Researcher: The target is nicotinate-nucleotide adenylyltransferase from Gammaproteobacteria, with this sequence: MKIAVFGSAFNPPSLGHKSVIESLSHFDRVLLLPSIAHAWGKEMLDYALRIQLVDAFIVDLNMTNVERCTIEETLLDRAQSSVTTYAVLEALQVENPTAELTFVIGPDNFFNFAKFYNAEEIVRRWSVMACPEKVAIRSTDIRTLLADGKKINHLTTPNVCAMLVENNYY

The starting nanobody, numbered sequentially along its chain, is: QVQLVESGGGLVQAGGSLRLSCAASGSISKYIITGWYRQAPGKQRELVAAIIGKSFIEYADSVKGRFTLSRDNAKNTVYLQMNSLKPEDTAVYYCNVYDRRDYWGQGTQVTVSS

Predicted structure:
Amino acid sequence: MKIAVFGSAFNPPSLGHKSVIESLSHFDRVLLLPSIAHAWGKEMLDYALRIQLVDAFIVDLNMTNVERCTIEETLLDRAQSSVTTYAVLEALQVENPTAELTFVIGPDNFFNFAKFYNAEEIVRRWSVMACPEKVAIRSTDIRTLLADGKKINHLTTPNVCAMLVENNYY
Amino acid sequence: QVQLVESGGGLVQAGGSLRLSCAASGSISKYIITGWYRQAPGKQRELVAAIIGKSFIEYADSVKGRFTLSRDNAKNTVYLQMNSLKPEDTAVYYCNVYDRRDYWGQGTQVTVSS
Repeated sequence: MKIAVFGSAFNPPSLGHKSVIESLSHFDRVLLLPSIAHAWGKEMLDYALRIQLVDAFIVDLNMTNVERCTIEETLLDRAQSSVTTYAVLEALQVENPTAELTFVIGPDNFFNFAKFYNAEEIVRRWSVMACPEKVAIRSTDIRTLLADGKKINHLTTPNVCAMLVENNYY
Repeated sequence: QVQLVESGGGLVQAGGSLRLSCAASGSISKYIITGWYRQAPGKQRELVAAIIGKSFIEYADSVKGRFTLSRDNAKNTVYLQMNSLKPEDTAVYYCNVYDRRDYWGQGTQVTVSS
């Protein structure tokens, strides 16, 4: 069994993220791993709200092998200082002892990979794959248009768009 | 069902050492999280140390450098070596494992006298 773990902020999910996920069709499972805390010093929508957006995004994707990684929430609830990608991968490997895990990242996380906790051990134990966003639409584009009161339906998926418009998260 | 039995608690003088053991009824290597919590009278239960996955170990700041968590998968036992004990370490110590739900031992008392 081959499992892709796609780590991203999803702040919010975008068609850029969708293009990465579409390139992962050769994996048996694709787990979306939203960042819990501010990565690289950037402000992010609260984690609880972002996982709601990710769940809506997954519904819109309508792909049977794509689901949200939930072990992060378990780790957050129990060991407050241990919520790193490394800890998530460790936990996922125990949960899936025979699986081949691949940590999938977009361009921003690729250029910052050395900043991940225990990055050298991650690459020693698991495959790491950097995927381009073939659709050049980033979460920043969505946040900018929302701040300007402009339409965003061309930048993300229908249910995510509806949630962003209705709730004024950004 | 998982049964967890703690042992090794007791009374010890400050600066002393104790080794806690937790024997599990099933294969301990299959649990996502294995560790120890403690609860002092009038306080909330707090993390002491946990193994996440195969080898990632986290310690509470208050015990770092003094306590060592280890696991023997062949014996289905997790150990907590507690060195340089302080009166503040006095608590009931609980073994915990997590696999989709939490399983707890009944606890073992550790008392550190000054």

Modeller: The structures and outcomes here are computed by a structural model, so they are plausible predictions that no measurement has confirmed.

Researcher: What does F56G, in the nanobody's CDR2 loop, do?

Modeller: It is predicted to diminish binding sharply. The ring of Phe56 rests against the target's Tyr86, Ala87, Glu90 and Tyr117, and its backbone hydrogen-bonds to Glu90. With glycine, the model finds no reliable binding arrangement. Losing the ring probably empties this patch, and glycine may also loosen the loop.

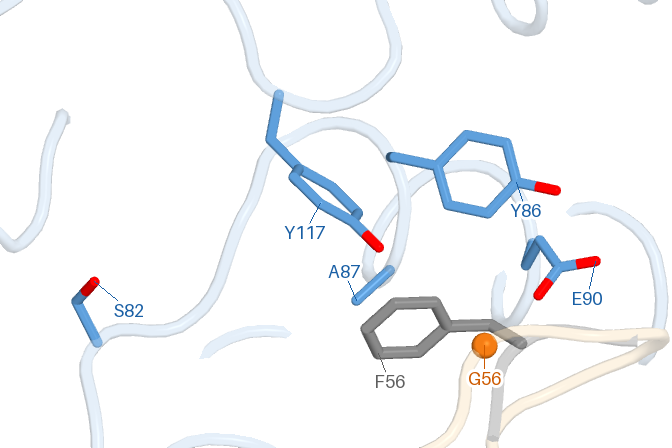
F56G, with the old side chain in gray, the new residue in orange, and target residues including Tyr86, Ala87, Glu90 and Tyr117 in blue. These views use one predicted model apiece and draw its polar contacts as dashes; the text follows the consensus of the predictions, so the two can differ.

Researcher: How about E58K in CDR2 together with Y98E in CDR3?

Modeller: Predicted binding is far weaker. The binder's Glu58 lies against the target's Ala79 and hydrogen-bonds to Ser81, while its Tyr98 contacts the target's Thr74 and Arg78. One mutation reverses a charge and the other replaces a ring with an acid. The variant has no dependable placement, and either mutation could be responsible.

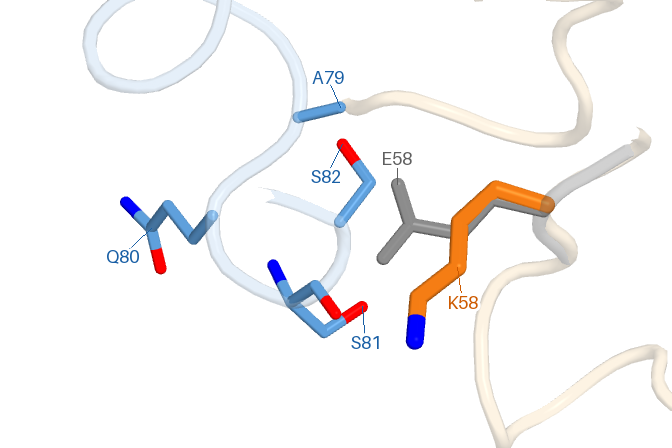
E58K, overlaid on the earlier design's pose, near the target's Ala79, Gln80, Ser81 and Ser82.

Researcher: What happens with I33R in CDR1?

Modeller: The modelled interface deteriorates badly. Ile33 sits against Leu75 and Arg78 on a target helix, whereas the arginine variant cannot be docked with confidence. A long, positive side chain seems poorly suited to a spot between a greasy leucine and another arginine.

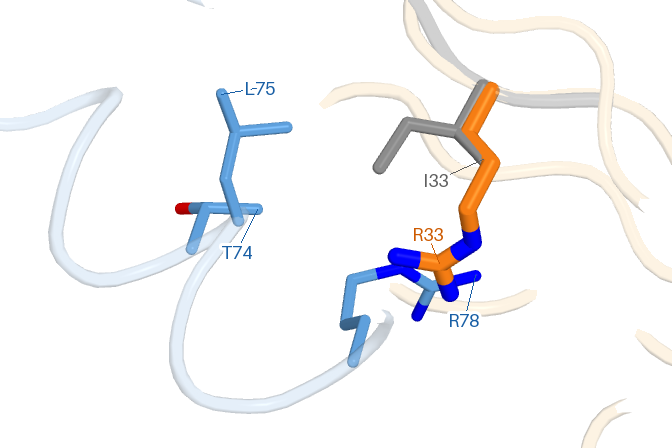
I33R, overlaid on the earlier design's pose, with the target's Thr74, Leu75 and Arg78.

Researcher: And a small side chain there, I33A?

Modeller: That is also predicted to bind far worse, with no convincing complex. Alanine is nonpolar, but its single methyl group probably cannot reach the target's Leu75 and Arg78 as isoleucine does. Avoiding charge is apparently not enough.

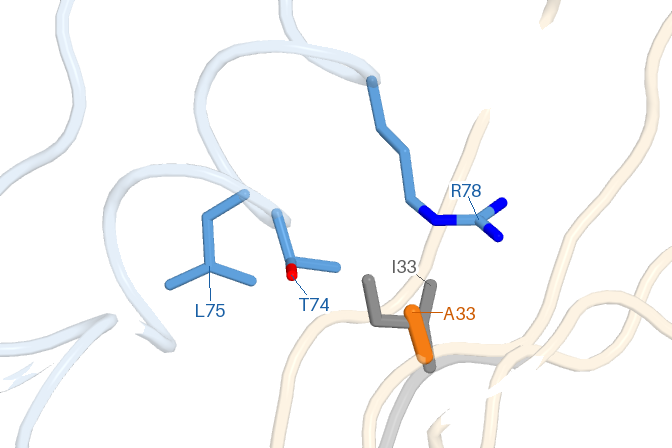
I33A beside the target's Thr74, Leu75 and Arg78.

Researcher: What about an acid, I33D?

Modeller: Predicted binding is again much weaker, and the binder's position is uncertain. Aspartate could in principle pair with the target's Arg78, but it gives up the hydrophobic contact with Leu75. Shielding a carboxylate from water beside a leucine is likely to be costly.

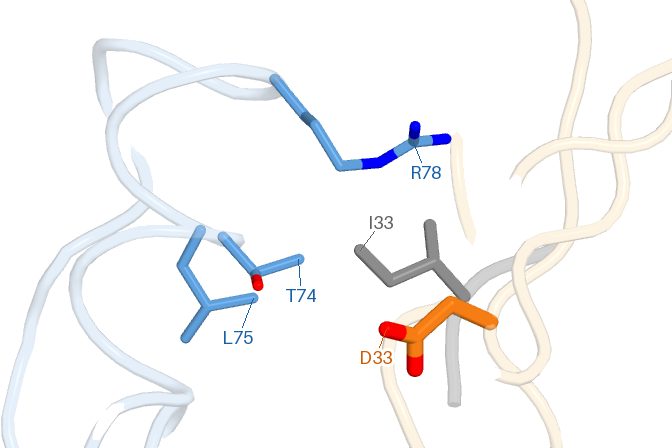
I33D, overlaid on the earlier design's pose, with the target's Thr74, Leu75 and Arg78.

Researcher: How does F56Y fare?

Modeller: It is predicted to boost binding, and becomes the best design so far. Tyrosine keeps the aromatic ring against the target's Tyr86, Ala87, Glu90 and Tyr117. Its hydroxyl makes no evident new hydrogen bond, and the backbone bond to Glu90 appears only inconsistently, so the contacts do not explain the gain.

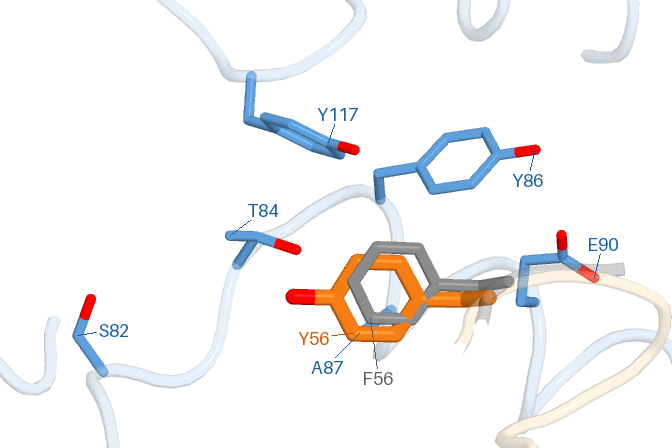
F56Y among target residues including Thr84, Tyr86, Ala87, Glu90 and Tyr117.

Researcher: With Tyr56 carried forward, what does I33P do?

Modeller: The variant is predicted to bind far more weakly, with no trustworthy pose. Proline is nonpolar, but it is shorter than isoleucine and constrains the backbone. All four replacements suggest that the target's Leu75 and Arg78 need something close to isoleucine's size, shape and hydrophobicity opposite them.

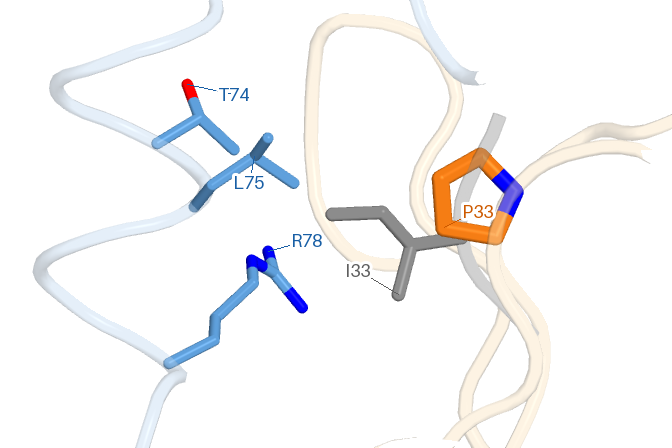
I33P, overlaid on the earlier design's pose, with the target's Thr74, Leu75 and Arg78.

Researcher: And Y98N in CDR3?

Modeller: The modelled interface improves, making this the best design so far. Tyr98 hydrogen-bonds to the target's Thr74 and leans on Thr74 and Arg78, whereas asparagine only grazes them. However, the binder's Arg100 gains a hydrogen bond to the target's Thr70 and packing against Ile71. Removing the bulky ring may let CDR3 settle more favorably, so Asn98 is kept.

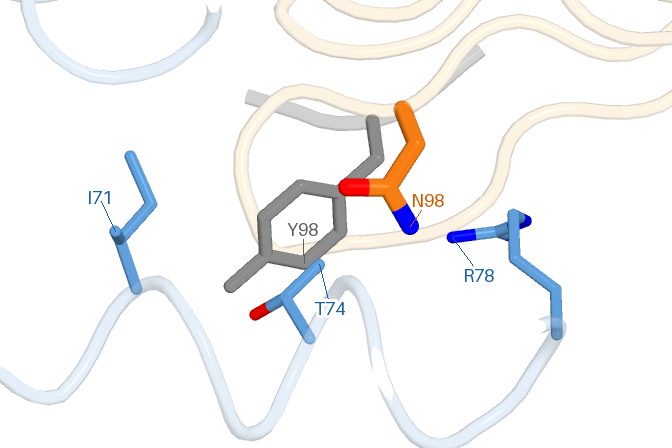
Y98N near the target's Ile71, Thr74 and Arg78.

Researcher: What comes of combining I52G and Y56K in CDR2?

Modeller: Together they are predicted to diminish binding severely. The binder's Ile52 covers the target's Leu75 and Ala87, and its Tyr56 fills the patch around the target's Tyr86 and Tyr117. Glycine and lysine strip away much of that nonpolar surface, and no credible complex remains. The two effects cannot be separated.

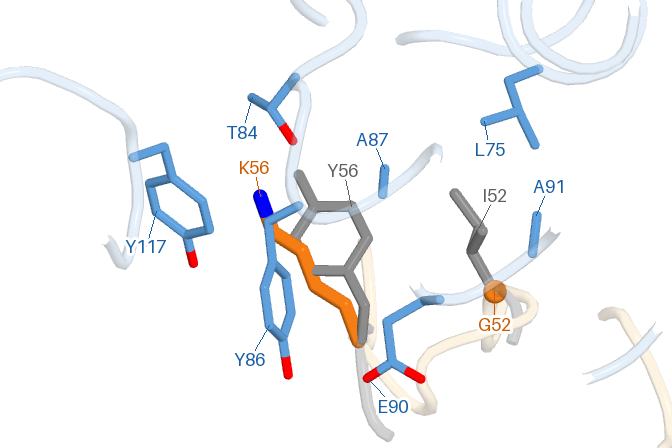
Y56K and I52G, overlaid on the earlier design's pose, with target residues including Leu75, Tyr86, Ala87 and Tyr117.

Researcher: What about I52V with R100I?

Modeller: Predicted binding is far weaker, and the model cannot place the variant reliably. Valine shortens the side chain facing the target's Leu75 and Ala87. The binder's Arg100 hydrogen-bonds to the target's Thr70, lies along Ile71 and forms a salt bridge with Glu95, and isoleucine can supply neither polar interaction. Both mutations may contribute.

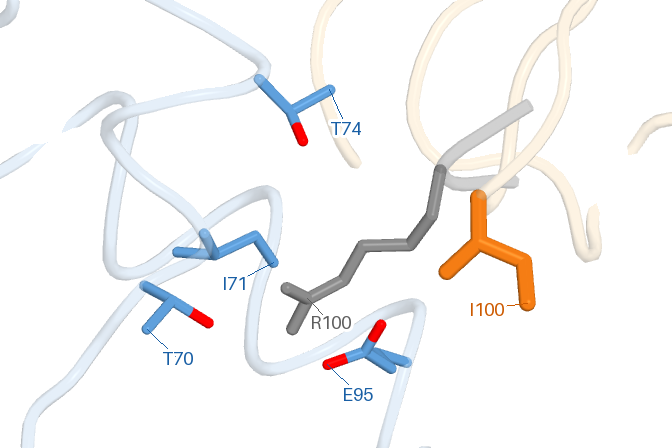
R100I, overlaid on the earlier design's pose, with the target's Thr70, Ile71, Thr74 and Glu95.

Researcher: And Y59L in CDR2 with R100L?

Modeller: This pair is predicted to bind much worse, again without a dependable pose. The binder's Tyr59 only brushes the target's Gln80, while leucine at position 100 forfeits the bonds to the target's Thr70 and Glu95. That makes losing the arginine the likelier cause, though this variant does not isolate it.

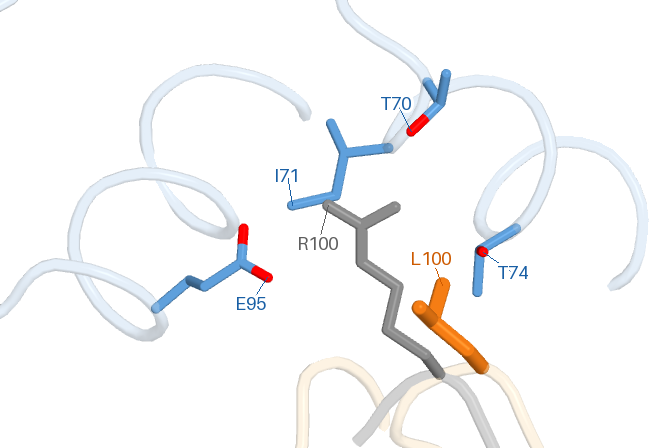
R100L with the target's Thr70, Ile71, Thr74 and Glu95.

Researcher: What does G53T do in CDR2?

Modeller: The modelled interface deteriorates greatly. Gly53 lightly contacts the target's Glu90, Ala91 and Val94. Threonine adds a hydrogen bond to Glu90 and packs against Glu90 and Ala91, but its neighbors pay for it. The binder's Ile33 loses the target's Leu75, Ser55 loses its backbone bond to Glu90, and Tyr56 leaves Tyr86. The binder's Lys54 also comes close to the target's like-charged Arg125. Despite new contacts with the target's Ala79 and Ser81, the added bulk seems to push the binder out of its fit.

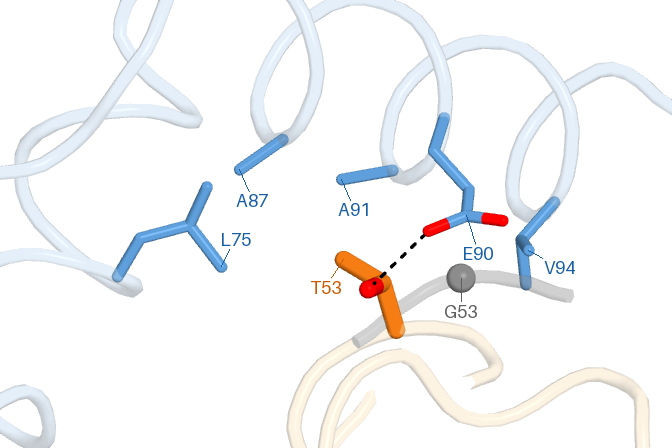
G53T among the target's Leu75, Ala87, Glu90, Ala91 and Val94.

Researcher: How does Y31R in CDR1 turn out?

Modeller: It is predicted to bind far more weakly, with no well-defined complex. Tyr31 makes only glancing contact with the target's Val94, so direct contacts do not account for the loss. The ring might instead support the shape of CDR1.

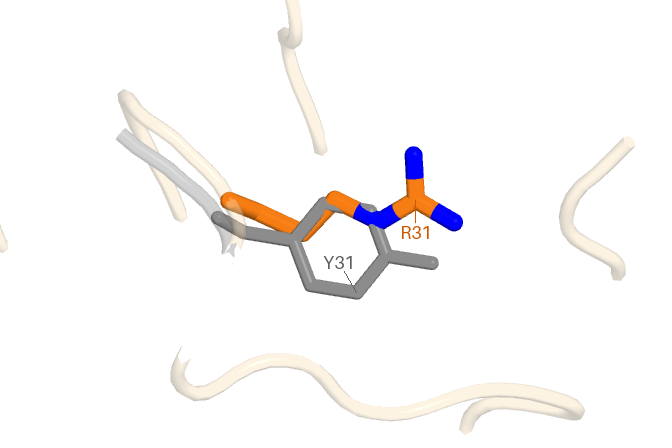
Y31R, with no target residue close enough to be drawn.

Researcher: And Y31H?

Modeller: Predicted binding is weaker, though less drastically than with arginine. Histidine grazes the target's Val94 just as tyrosine does, and the binder's Ile32 gains contact with the target's Glu95. Again the contacts give no explanation, but a smaller ring may partly preserve a supporting role.

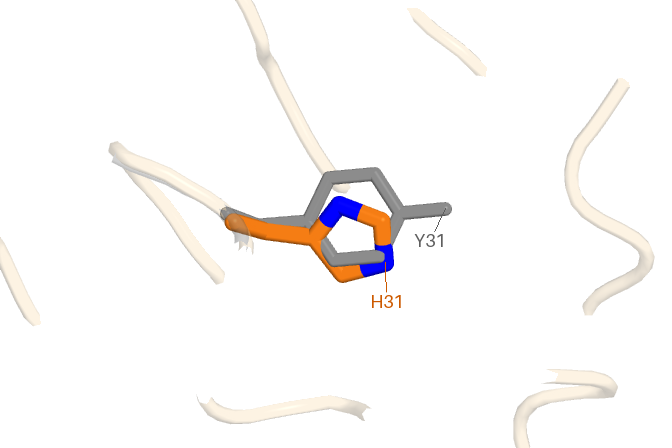
Y31H, with no target residue near enough to be shown.

Researcher: What about R100H and D102N, both in CDR3?

Modeller: The variant is predicted to bind worse. Histidine still contacts the target's Ile71 and hydrogen-bonds to Thr74 and Glu95, but the Glu95 salt bridge and the Thr70 bond are gone. The binder's Asp102 forms a salt bridge with the target's Arg78, whereas asparagine makes no lasting contact. Although the binder's Ile32 picks up Glu95, neutral contacts apparently do not compensate for two lost charge pairs.

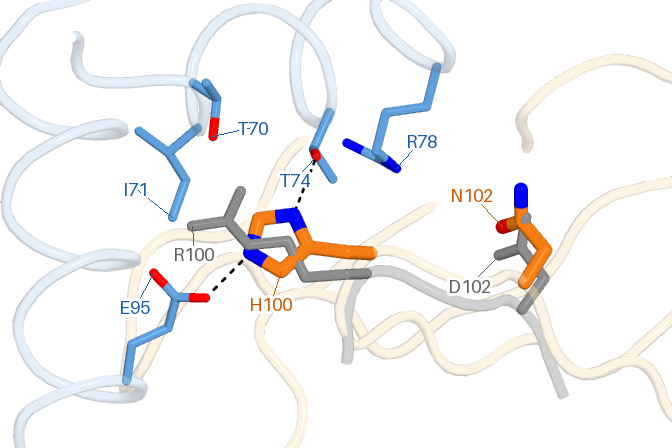
R100H and D102N with the target's Thr70, Ile71, Thr74, Arg78 and Glu95.

Researcher: And S55V in CDR2 with R100K?

Modeller: These are predicted to diminish binding greatly. The binder's Ser55 hydrogen-bonds to the target's Glu90 through both backbone and side chain. Valine keeps neither bond, and neighboring Tyr56 loses its backbone bond too. Lysine preserves the salt bridge with the target's Glu95 but not the contacts with Thr70 and Ile71. New contacts, from the binder's Leu47 and Asn96 to Arg78 and from its Ile32 to Glu95, do not make up the difference. Either mutation could dominate.

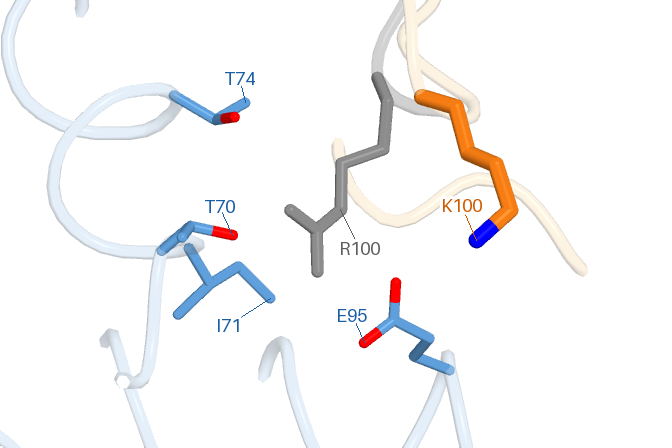
R100K with the target's Thr70, Ile71, Thr74 and Glu95.

Researcher: What happens with K54N and Y59M, both in CDR2?

Modeller: The variant is predicted to bind more tightly, so it is now the best design so far. Asn54 keeps lysine's backbone hydrogen bond to the target's Glu90, and Met59 gives up tyrosine's faint contact with the target's Gln80. The binder's Asn96 gains a hydrogen bond to the target's Arg78, while its Tyr56 loses both its bond to Glu90 and its packing there. Removing a positive charge near the target's Arg125 may help, but neither mutation can be credited alone.

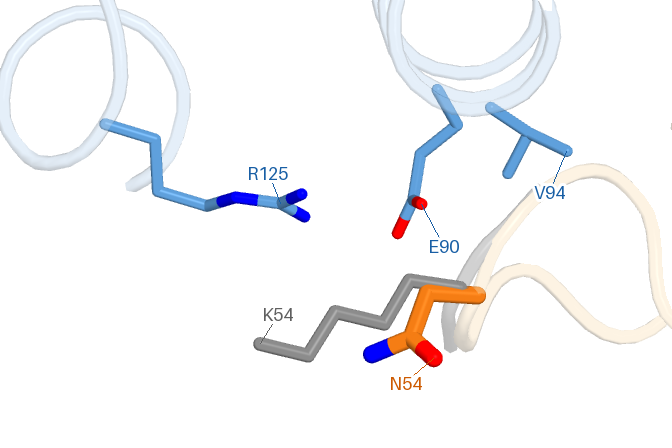
K54N near the target's Glu90, Val94 and Arg125.

Researcher: Keeping both of those, what does I32R do in CDR1?

Modeller: The modelled interface deteriorates sharply. Ile32 nestles among the target's Ile71, Thr74, Ala91 and Val94, and the arginine variant finds no convincing pose. This largely nonpolar site probably cannot accommodate a long charged side chain, even with the target's Glu95 nearby.

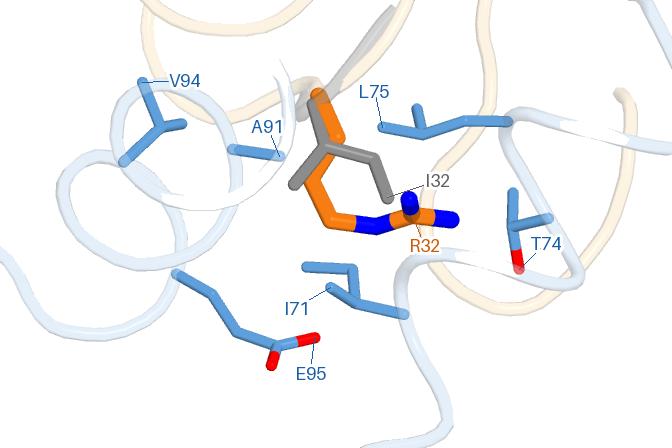
I32R, overlaid on the earlier design's pose, among target residues including Ile71, Thr74, Ala91, Val94 and Glu95.

Researcher: Which design is best overall?

Modeller: The one carrying K54N, F56Y, Y59M and Y98N. It is predicted to bind far better than the starting nanobody, and its interface is modelled with confidence. Its sequence is: QVQLVESGGGLVQAGGSLRLSCAASGSISKYIITGWYRQAPGKQRELVAAIIGNSYIEMADSVKGRFTLSRDNAKNTVYLQMNSLKPEDTAVYYCNVNDRRDYWGQGTQVTVSS

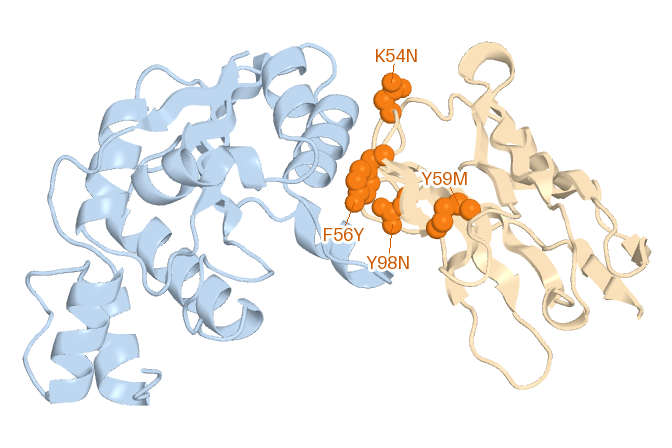
The whole final complex, with the target in pale blue, the binder in pale orange and the side chains that differ from the start as orange spheres.

Researcher: What does this target want from a binder?

Modeller: The predictions favor a hydrophobic center, with the binder's Ile32, Ile33 and Ile52 covering the helical surface around the target's Ile71, Leu75, Ala87, Ala91 and Val94. Beside it, they favor an aromatic ring at binder position 56, preferably tyrosine, against the target's Tyr86 and Tyr117.

They also favor polar partners for the surrounding charges. The target's Glu90 takes hydrogen bonds from the binder's Ser55 and the backbone at position 54. Its Glu95 pairs with the binder's Arg100, which also reaches the target's Thr70 and Ile71. Its Arg78 meets the binder's Asp102, Asn96 and framework Tyr37. The evidence for Ser55, Arg100 and Asp102 comes from paired mutations, so their individual importance is less certain.

Elsewhere in the binder, the predictions favor glycine at 53, tyrosine at 31 and asparagine over tyrosine at 98. They argue against putting charge into the hydrophobic center, shrinking its side chains, or adding a local contact that displaces the neighboring ones.